The starting design was a 94-residue minibinder with three helices, modelled against an unannotated protein from a freshwater metagenome, possibly a single domain of it.

Target sequence: MPISNLDQTKKALRELLNSWGKIGMTHRDKRASLDARVQVVETVVKEAEAELWRKTDPAAKARAQEVVKQLSDSIENYEKIAAKSDAAGNSKKASEARESATARKVWLEEALKGLAEFN

Starting binder: DPPDPPDDEDDDEVRDEIRAMLARMRRLLRLLRRLRRNHPREARELIRFLRRFIRQWRRAMENGQFNPNDAFFARYFLERFIARAIKLLADDDD

Here is the predicted structure of the unmutated complex.
Amino acid sequence: MPISNLDQTKKALRELLNSWGKIGMTHRDKRASLDARVQVVETVVKEAEAELWRKTDPAAKARAQEVVKQLSDSIENYEKIAAKSDAAGNSKKASEARESATARKVWLEEALKGLAEFN
Amino acid sequence: DPPDPPDDEDDDEVRDEIRAMLARMRRLLRLLRRLRRNHPREARELIRFLRRFIRQWRRAMENGQFNPNDAFFARYFLERFIARAIKLLADDDD
Repeated sequence: MPISNLDQTKKALRELLNSWGKIGMTHRDKRASLDARVQVVETVVKEAEAELWRKTDPAAKARAQEVVKQLSDSIENYEKIAAKSDAAGNSKKASEARESATARKVWLEEALKGLAEFN
Repeated sequence: DPPDPPDDEDDDEVRDEIRAMLARMRRLLRLLRRLRRNHPREARELIRFLRRFIRQWRRAMENGQFNPNDAFFARYFLERFIARAIKLLADDDD
């Protein structure tokens, strides 16, 4: 992602914050709604800056690899729990374990996309 | 020898961290809903995935199906979803 687009977003946030400060106390309801909007945008910008630093961090790829490994291990564990639960006749526990495994397979697909970005 | 199991205080801290991450994801979801008019296909796909992710994690928390690695996963995916949302903001020329 180009850094210039983040700079434009930061400029828009600064202009919004300046406008917000000029509203004052005369419109409490509008100020509260504007505060919530500013907090959301500010949070996104702060996390974007942190994300840019992480992408230049030499350990970022290793972190993505560890997530993929940990998810793969977790999926295998839940599938073993489901098989053991079926063998014990506990179909509710087996179904819950399969739901957990299925959810993590979806997460693993997204994690693999993230890991591929380092190629 | 196997490592000692985490104590109950560590489980409470993991649960609280996951709840905090879910709250951040809900705020991101509200932002994406406001942005989807400008980027309907990509925003819709991200919103759909984020809703699914939040629901799955909330269900896991309600069923007591969590472990110390769940906070690690939640943090990683929150950061990734924020990065995808920033890409949408950066592409918003209109």

The binder sat mainly on its second and third helices. Its Phe53, Trp57 and Phe77 gathered around target Trp107, while Phe72, Phe73 and Tyr76 covered the area around target Val67 and Leu71. Charged side chains lined these patches, with binder Arg80 and Arg84 both reaching target Glu110.

All structures and changes in binding described here came from computation, not experiment. Mutations were always in the binder, and residues belong to the binder unless marked as the target's.

## Trial 1: positions 49, 77 and 82

F49Y, F77M and I82L together made a much poorer predicted binder. Phe49 had rested against target Val106 and Glu110, Phe77 against target Leu71, Trp107, Glu110 and Ala111, and Ile82 against target Glu47. The variant could not be placed reliably, so its contacts were unknown. Losing the well-surrounded Phe77 ring was one plausible cause.

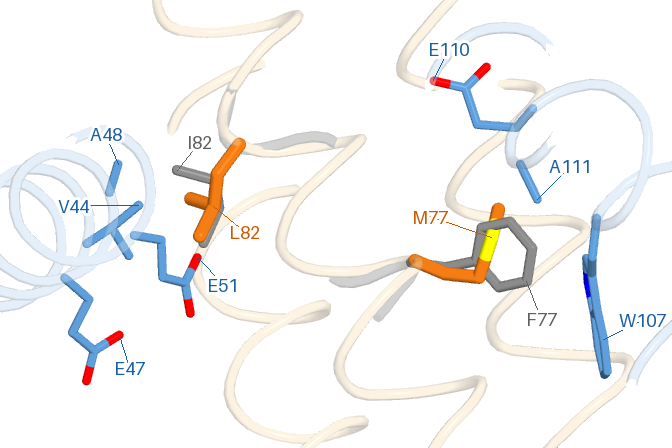
F77M and I82L near target Trp107 and Glu47, with old side chains in gray, new ones in orange and target residues in blue. Here and below, any dashes link polar atoms that lie close in one sampled model; a bond that most other predictions lack is treated as absent in the text.

## Trial 2: positions 80, 82 and 87

With R80Y, I82R and K87R, the design became a better predicted binder and took over as the current lead. Tyr80 gave up arginine's salt bridges to target Glu110 and Glu117, instead hydrogen-bonding to Glu110 and lying against target Gly114. Arg82 turned a simple contact with target Glu47 into a salt bridge. Arg87 paired with target Glu51 and Glu117, where lysine had made no lasting contact. The binder also moved, and the arginines probably suited this acidic stretch.

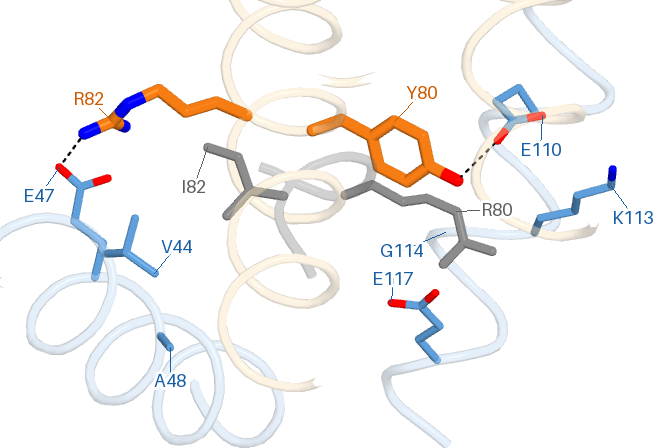
R80Y and I82R beside target Glu47, Glu110 and Gly114.

## Trial 3: positions 70, 84 and 87

D70N, R84Q and R87E gave a far poorer predicted binder, with no dependable placement. Asp70 had paired with target Arg104, Arg84 with target Glu110 and Glu117, and Arg87 with target Glu51 and Glu117. Neutralizing two charges and reversing the third likely spoiled this electrostatic match.

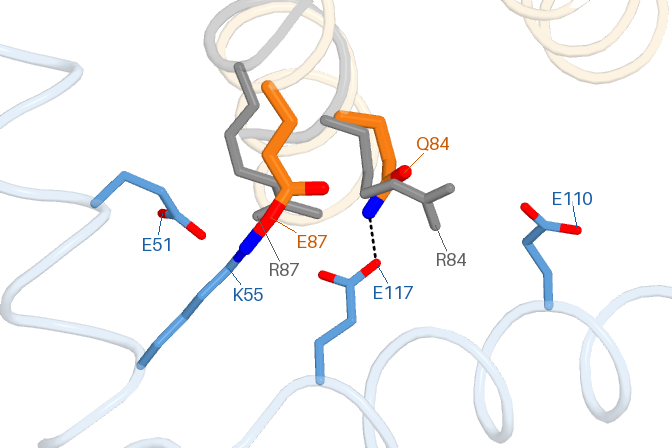
R87E and R84Q with target Glu51, Glu110 and Glu117.

## Trial 4: positions 80, 84 and 86

Combining Y80F, R84K and I86R produced a much poorer predicted binder. Without a hydroxyl, Phe80 lost the hydrogen bond to target Glu110 and only grazed the surface. Lys84 kept the bridge to target Glu117 but not Glu110. Arg86 retained contact with target Glu47 but left target Val44 and Ala48, nonpolar neighbours probably better served by isoleucine.

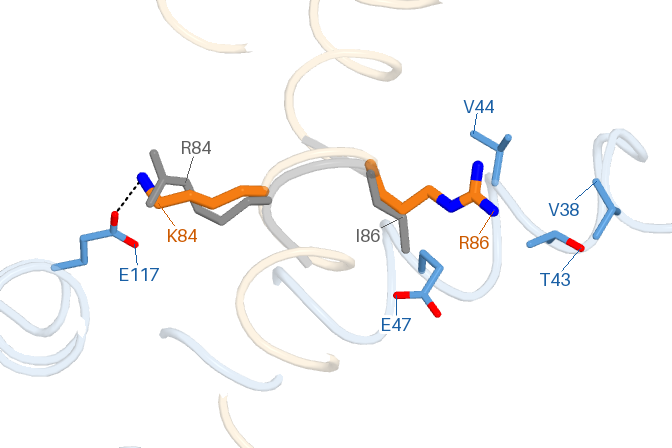
I86R and R84K near target Val44, Glu47 and Glu117, with the old binder overlaid on the new pose.

## Trial 5: positions 70, 82 and 84

A far poorer predicted binder resulted from D70W, R82Y and R84H. All three original residues had formed salt bridges: Asp70 to target Arg104, and the arginines to target glutamates. Largely uncharged rings would be poor substitutes, although the modelled complex was too uncertain to show their contacts.

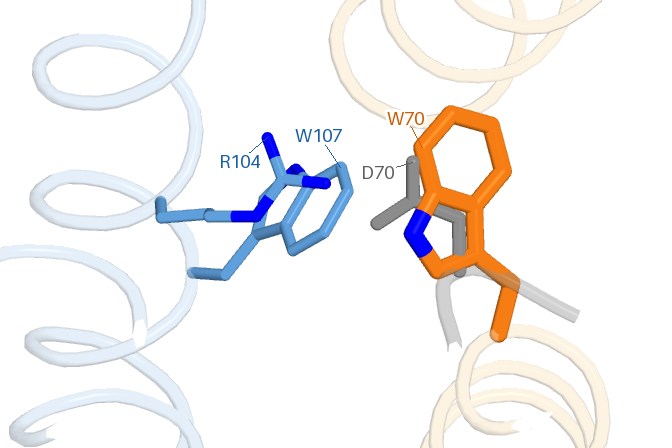
D70W beside target Arg104 and Trp107.

## Trial 6: positions 53, 65 and 83

F53T, Q65H and A83Y yielded a poorer predicted binder. Thr53 still met target Trp107 and added a hydrogen bond, but offered less surface than phenylalanine. His65 lost glutamine's hydrogen bond to target Glu96. Tyr83 reached target Lys55 and Glu117 instead of Glu51, and its bulk may have contributed to the binder's change of position.

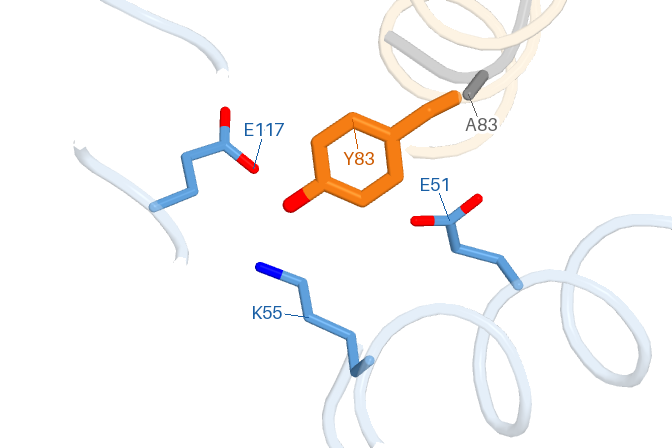
A83Y among target Glu51, Lys55 and Glu117.

## Trial 7: positions 56, 73 and 86

Q56H, F73I and I86L made a better predicted binder, which became the current lead. His56 lay against target Trp107, replacing glutamine's hydrogen bond to it. Ile73 kept phenylalanine's contacts with target Leu71 and Trp107, while Asn69 took up the one with target Gln70. Leu86 touched target Glu47 but no longer Val44 or Ala48. A snugger fit around the tryptophan was possible, but the contacts did not clearly explain the gain.

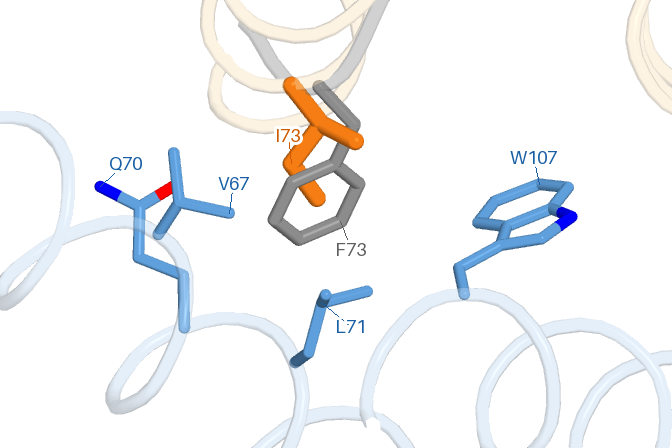
F73I with target Gln70, Leu71 and Trp107.

## Trial 8: positions 59, 72 and 93

The variant carrying R59F, F72L and D93P was a poorer predicted binder. Positions 59 and 93 had little or no contact before or after. Leu72 held target Glu66 and Val67 but lost phenylalanine's reach to target Arg63 and Gln70, suggesting that a broad ring covered this surface better.

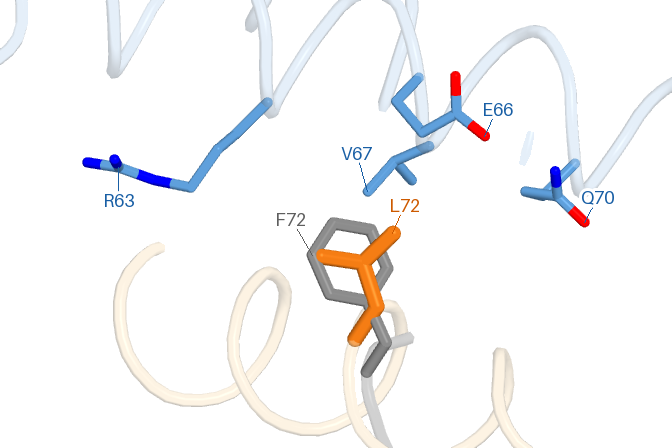
F72L against target Arg63, Glu66, Val67 and Gln70.

## Trial 9: positions 73 and 77

I73P with F77M was a much poorer predicted binder. Pro73 lost target Trp107, and Met77 kept only that tryptophan from among phenylalanine's partners. The binder shifted, and Phe49 also left the tryptophan. Proline can distort a helix and methionine lacks a rigid, flat face, so either could have loosened this nonpolar cluster.

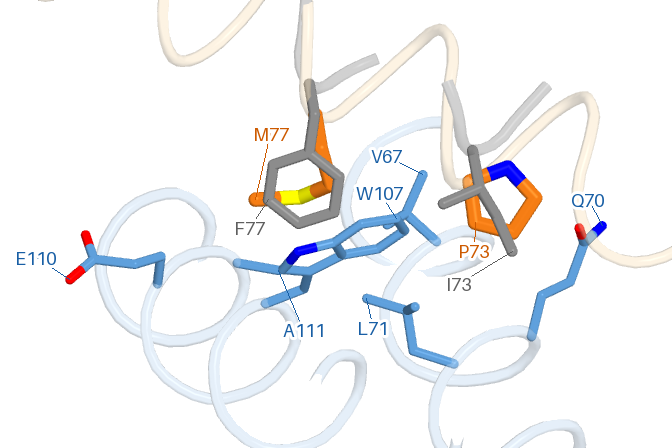
F77M and I73P near target Leu71, Trp107 and Ala111.

## Trial 10: positions 20, 45 and 93

A20L, E45R and D93L gave a better predicted binder and were carried forward. Neither position 20 nor 93 had a persistent target contact before or after. Arg45, in the second helix, formed a new salt bridge to target Glu110 despite the nearby target Lys113, while Arg84 switched from that glutamate to target Glu117. Removing two negative charges may also have helped against this acidic surface.

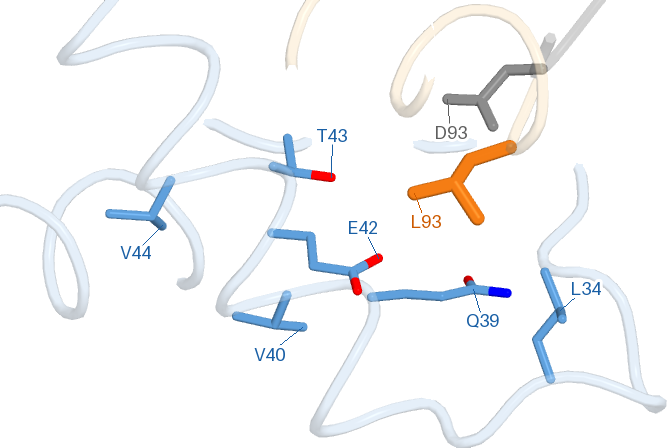
D93L near target Val40, Thr43 and Val44.

## Trial 11: positions 56 and 72

Introducing H56L and F72I left a poorer predicted binder. His56 had hydrogen-bonded to target Arg104 and leaned on target Trp107, whereas Leu56, with no polar group, met only target Ala103. Ile72 lost phenylalanine's hold on target Glu66, Val67 and Gln70. Both positions appeared to benefit from their rings.

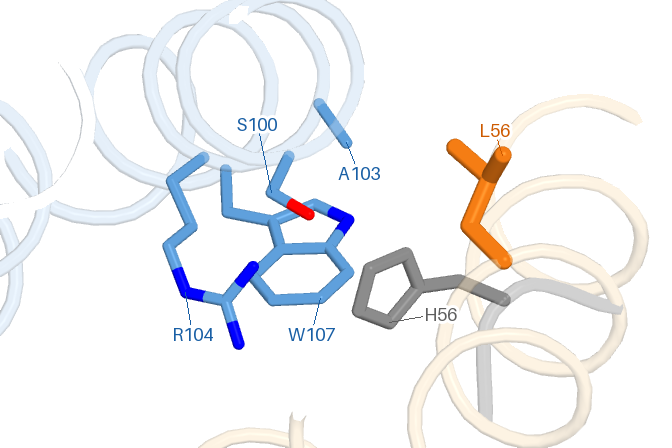
H56L with target Ala103, Arg104 and Trp107.

## Trial 12: positions 73 and 80

I73T and Y80W made a far poorer predicted binder. The smaller, more polar Thr73 touched target Val67 instead of Leu71 and Trp107. Trp80 stayed against target Glu110 without tyrosine's hydrogen bond. As in trial 4, an aromatic ring alone did not reproduce tyrosine's contacts.

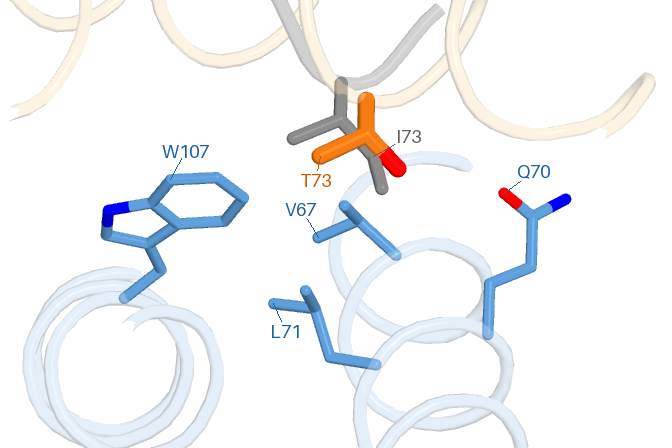
I73T near target Val67, Leu71 and Trp107.

## Trial 13: positions 83 and 89

A better predicted binder came from A83G and L89I, and it became the current lead. Neither original residue had held a steady contact. Gly83 merely brushed target Glu51, but Ile89 met target Trp20. As the binder resettled, its first helix engaged: Leu31 reached the same tryptophan, Leu35 met target Leu16, and Arg34 hydrogen-bonded to target Ser19. This added patch probably accounted for the gain, though neither mutation was tested alone.

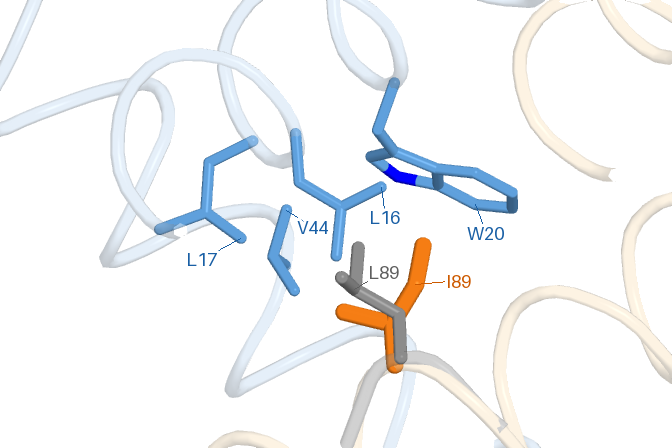
L89I near target Leu16 and Trp20, with the old binder overlaid on the new pose.

## Trial 14: positions 76, 86 and 87

Y76R, L86M and R87Y produced a much poorer predicted binder. Arg76 put a positive charge beside target Arg63, which tyrosine had rested against, inviting repulsion. Met86 lost target Trp20 and Glu47, and Tyr87 lost the salt bridges to target Glu51 and Glu117. Leu31 and Leu35 also came away from their patch.

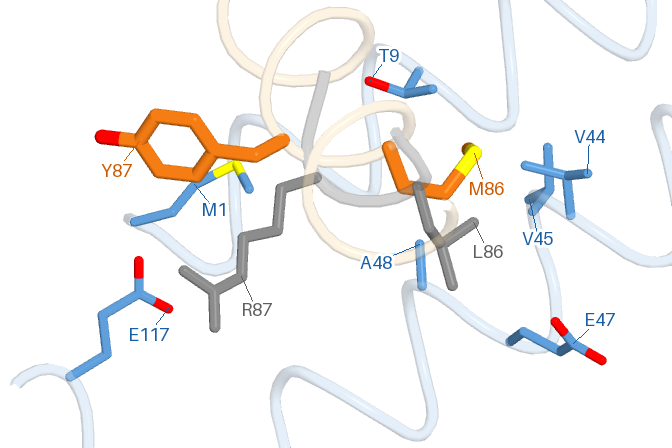
L86M and R87Y with target Val44, Glu47, Ala48 and Glu117.

## Trial 15: positions 73 and 76

Pairing I73T with Y76F gave a poorer predicted binder. Thr73 only skimmed target Gln70 and Leu71 and again lost target Trp107. Phe76 kept target Ala64 and Val67 but traded Arg63 for Ala111. Threonine's poor fit to a nonpolar site was a likely factor, leaving the value of tyrosine's hydroxyl unsettled.

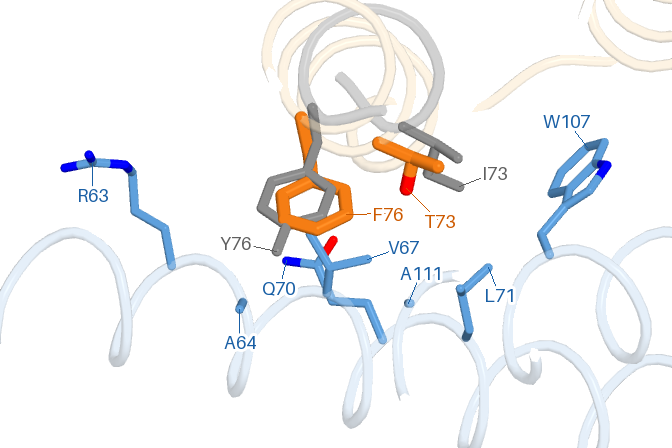
Y76F and I73T among target Arg63, Val67, Leu71 and Ala111.

## Trial 16: positions 82, 89 and 93

After R82D, I89M and L93G, the design was a poorer predicted binder. Asp82 lost target Trp20 and the salt bridge to target Glu47, which it would tend to repel. Met89 also left the tryptophan, and Gly93 lost the contact Leu93 had by now made with target Leu13. Several first-helix contacts vanished too, suggesting that they depended on this end of the third helix.

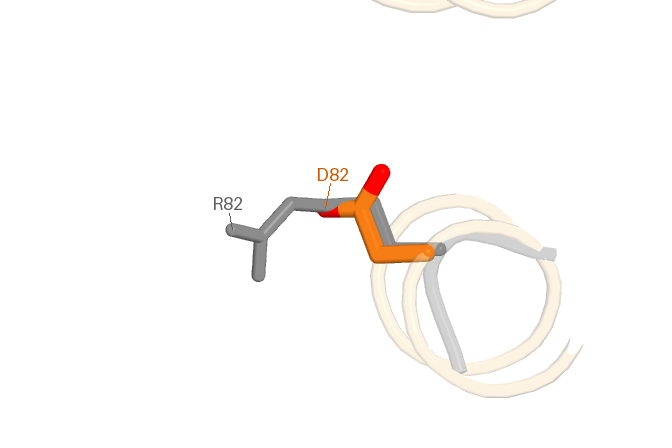
R82D, with the old binder overlaid on the new pose and no target residue near enough to be drawn.

## Trial 17: positions 59 and 87

R59Y plus R87N made a poorer predicted binder. Position 59 had no stable contact either way. Short, neutral Asn87 scarcely reached target Glu51, and the loss of arginine's bridges to it and target Glu117 seemed the likelier cause.

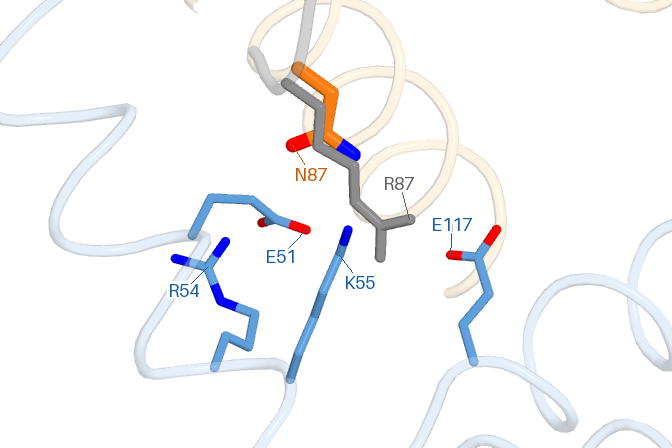
R87N with target Glu51 and Glu117.

## Trial 18: positions 31, 77 and 87

The combination of L31I, F77M and R87K was a poorer predicted binder. Ile31 kept target Trp20 but lost Leu16 and Ile23, and Met77 lost target Leu71 and Trp107. Lys87 formed neither of arginine's salt bridges and lay near target Lys55. Positive charge alone seemed insufficient without arginine's longer reach and broad tip.

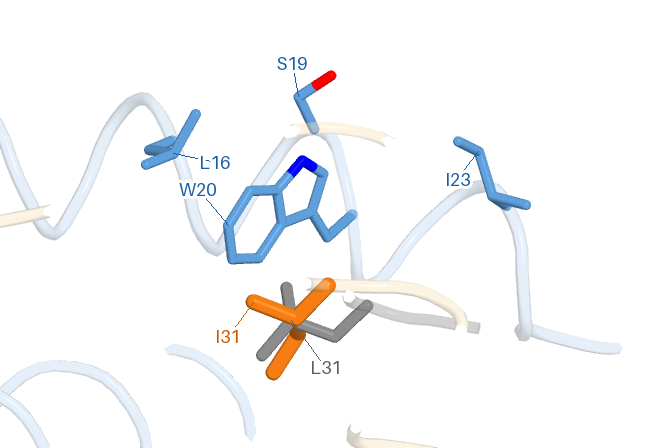
L31I against target Leu16, Trp20 and Ile23.

## Trial 19: positions 53 and 76

F53V and Y76V gave a far poorer predicted binder. Val53 still touched target Trp107, while Val76 kept target Val67 but lost Arg63 and Ala64. The binder moved, and Arg34 and Leu35 lost their partners. Small valines probably could not fill the space left by the rings.

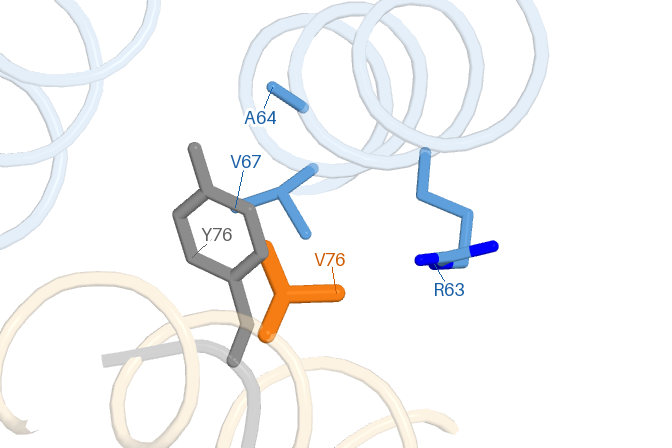
Y76V beside target Arg63, Ala64 and Val67.

## The final design

The best design was that of trial 13, a far better predicted binder than the start, with a confidently modelled interface. It carried A20L, E45R, Q56H, F73I, R80Y, I82R, A83G, I86L, K87R, L89I and D93L.

Final binder: DPPDPPDDEDDDEVRDEIRLMLARMRRLLRLLRRLRRNHPREARRLIRFLRRFIRHWRRAMENGQFNPNDAFIARYFLEYFRGRALRLIADDLD

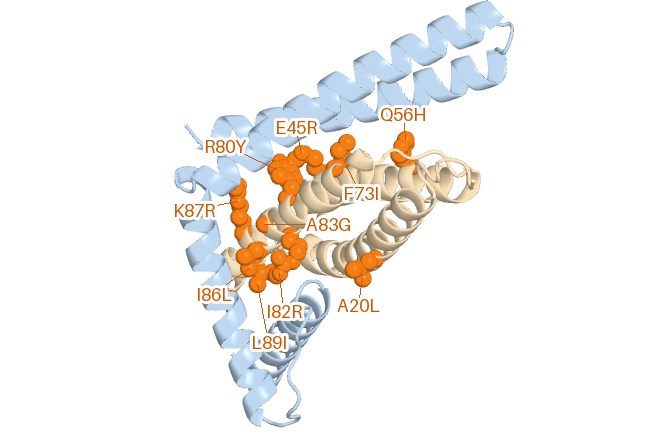
The final complex, with the target in pale blue, the binder in pale orange and side chains that differ from the start as orange spheres.

## What this target wants from a binder

Mutations always came in groups, so preferences at single positions remained inferences. The predictions favored rings at binder positions 49, 53, 56, 57 and 77 around target Trp107, with nonpolar Ile73 spanning that residue and target Leu71. They also favored Phe72 and Tyr76 over target Val67, and Leu31, Leu35, Leu86 and Ile89 on the patch around target Leu16 and Trp20.

Among polar residues, the predictions favored arginines at 45, 82, 84 and 87 facing target glutamates, Asp70 opposite target Arg104, and Tyr80 hydrogen-bonded to target Glu110. Position 83 did best when small.

Poorer predicted binders tended to lose those salt bridges, shrink the rings at 53, 72 or 76, or carry methionine at 77 or threonine or proline at 73. The models also argued against setting like charges face to face, and against assuming that lysine could stand in for arginine.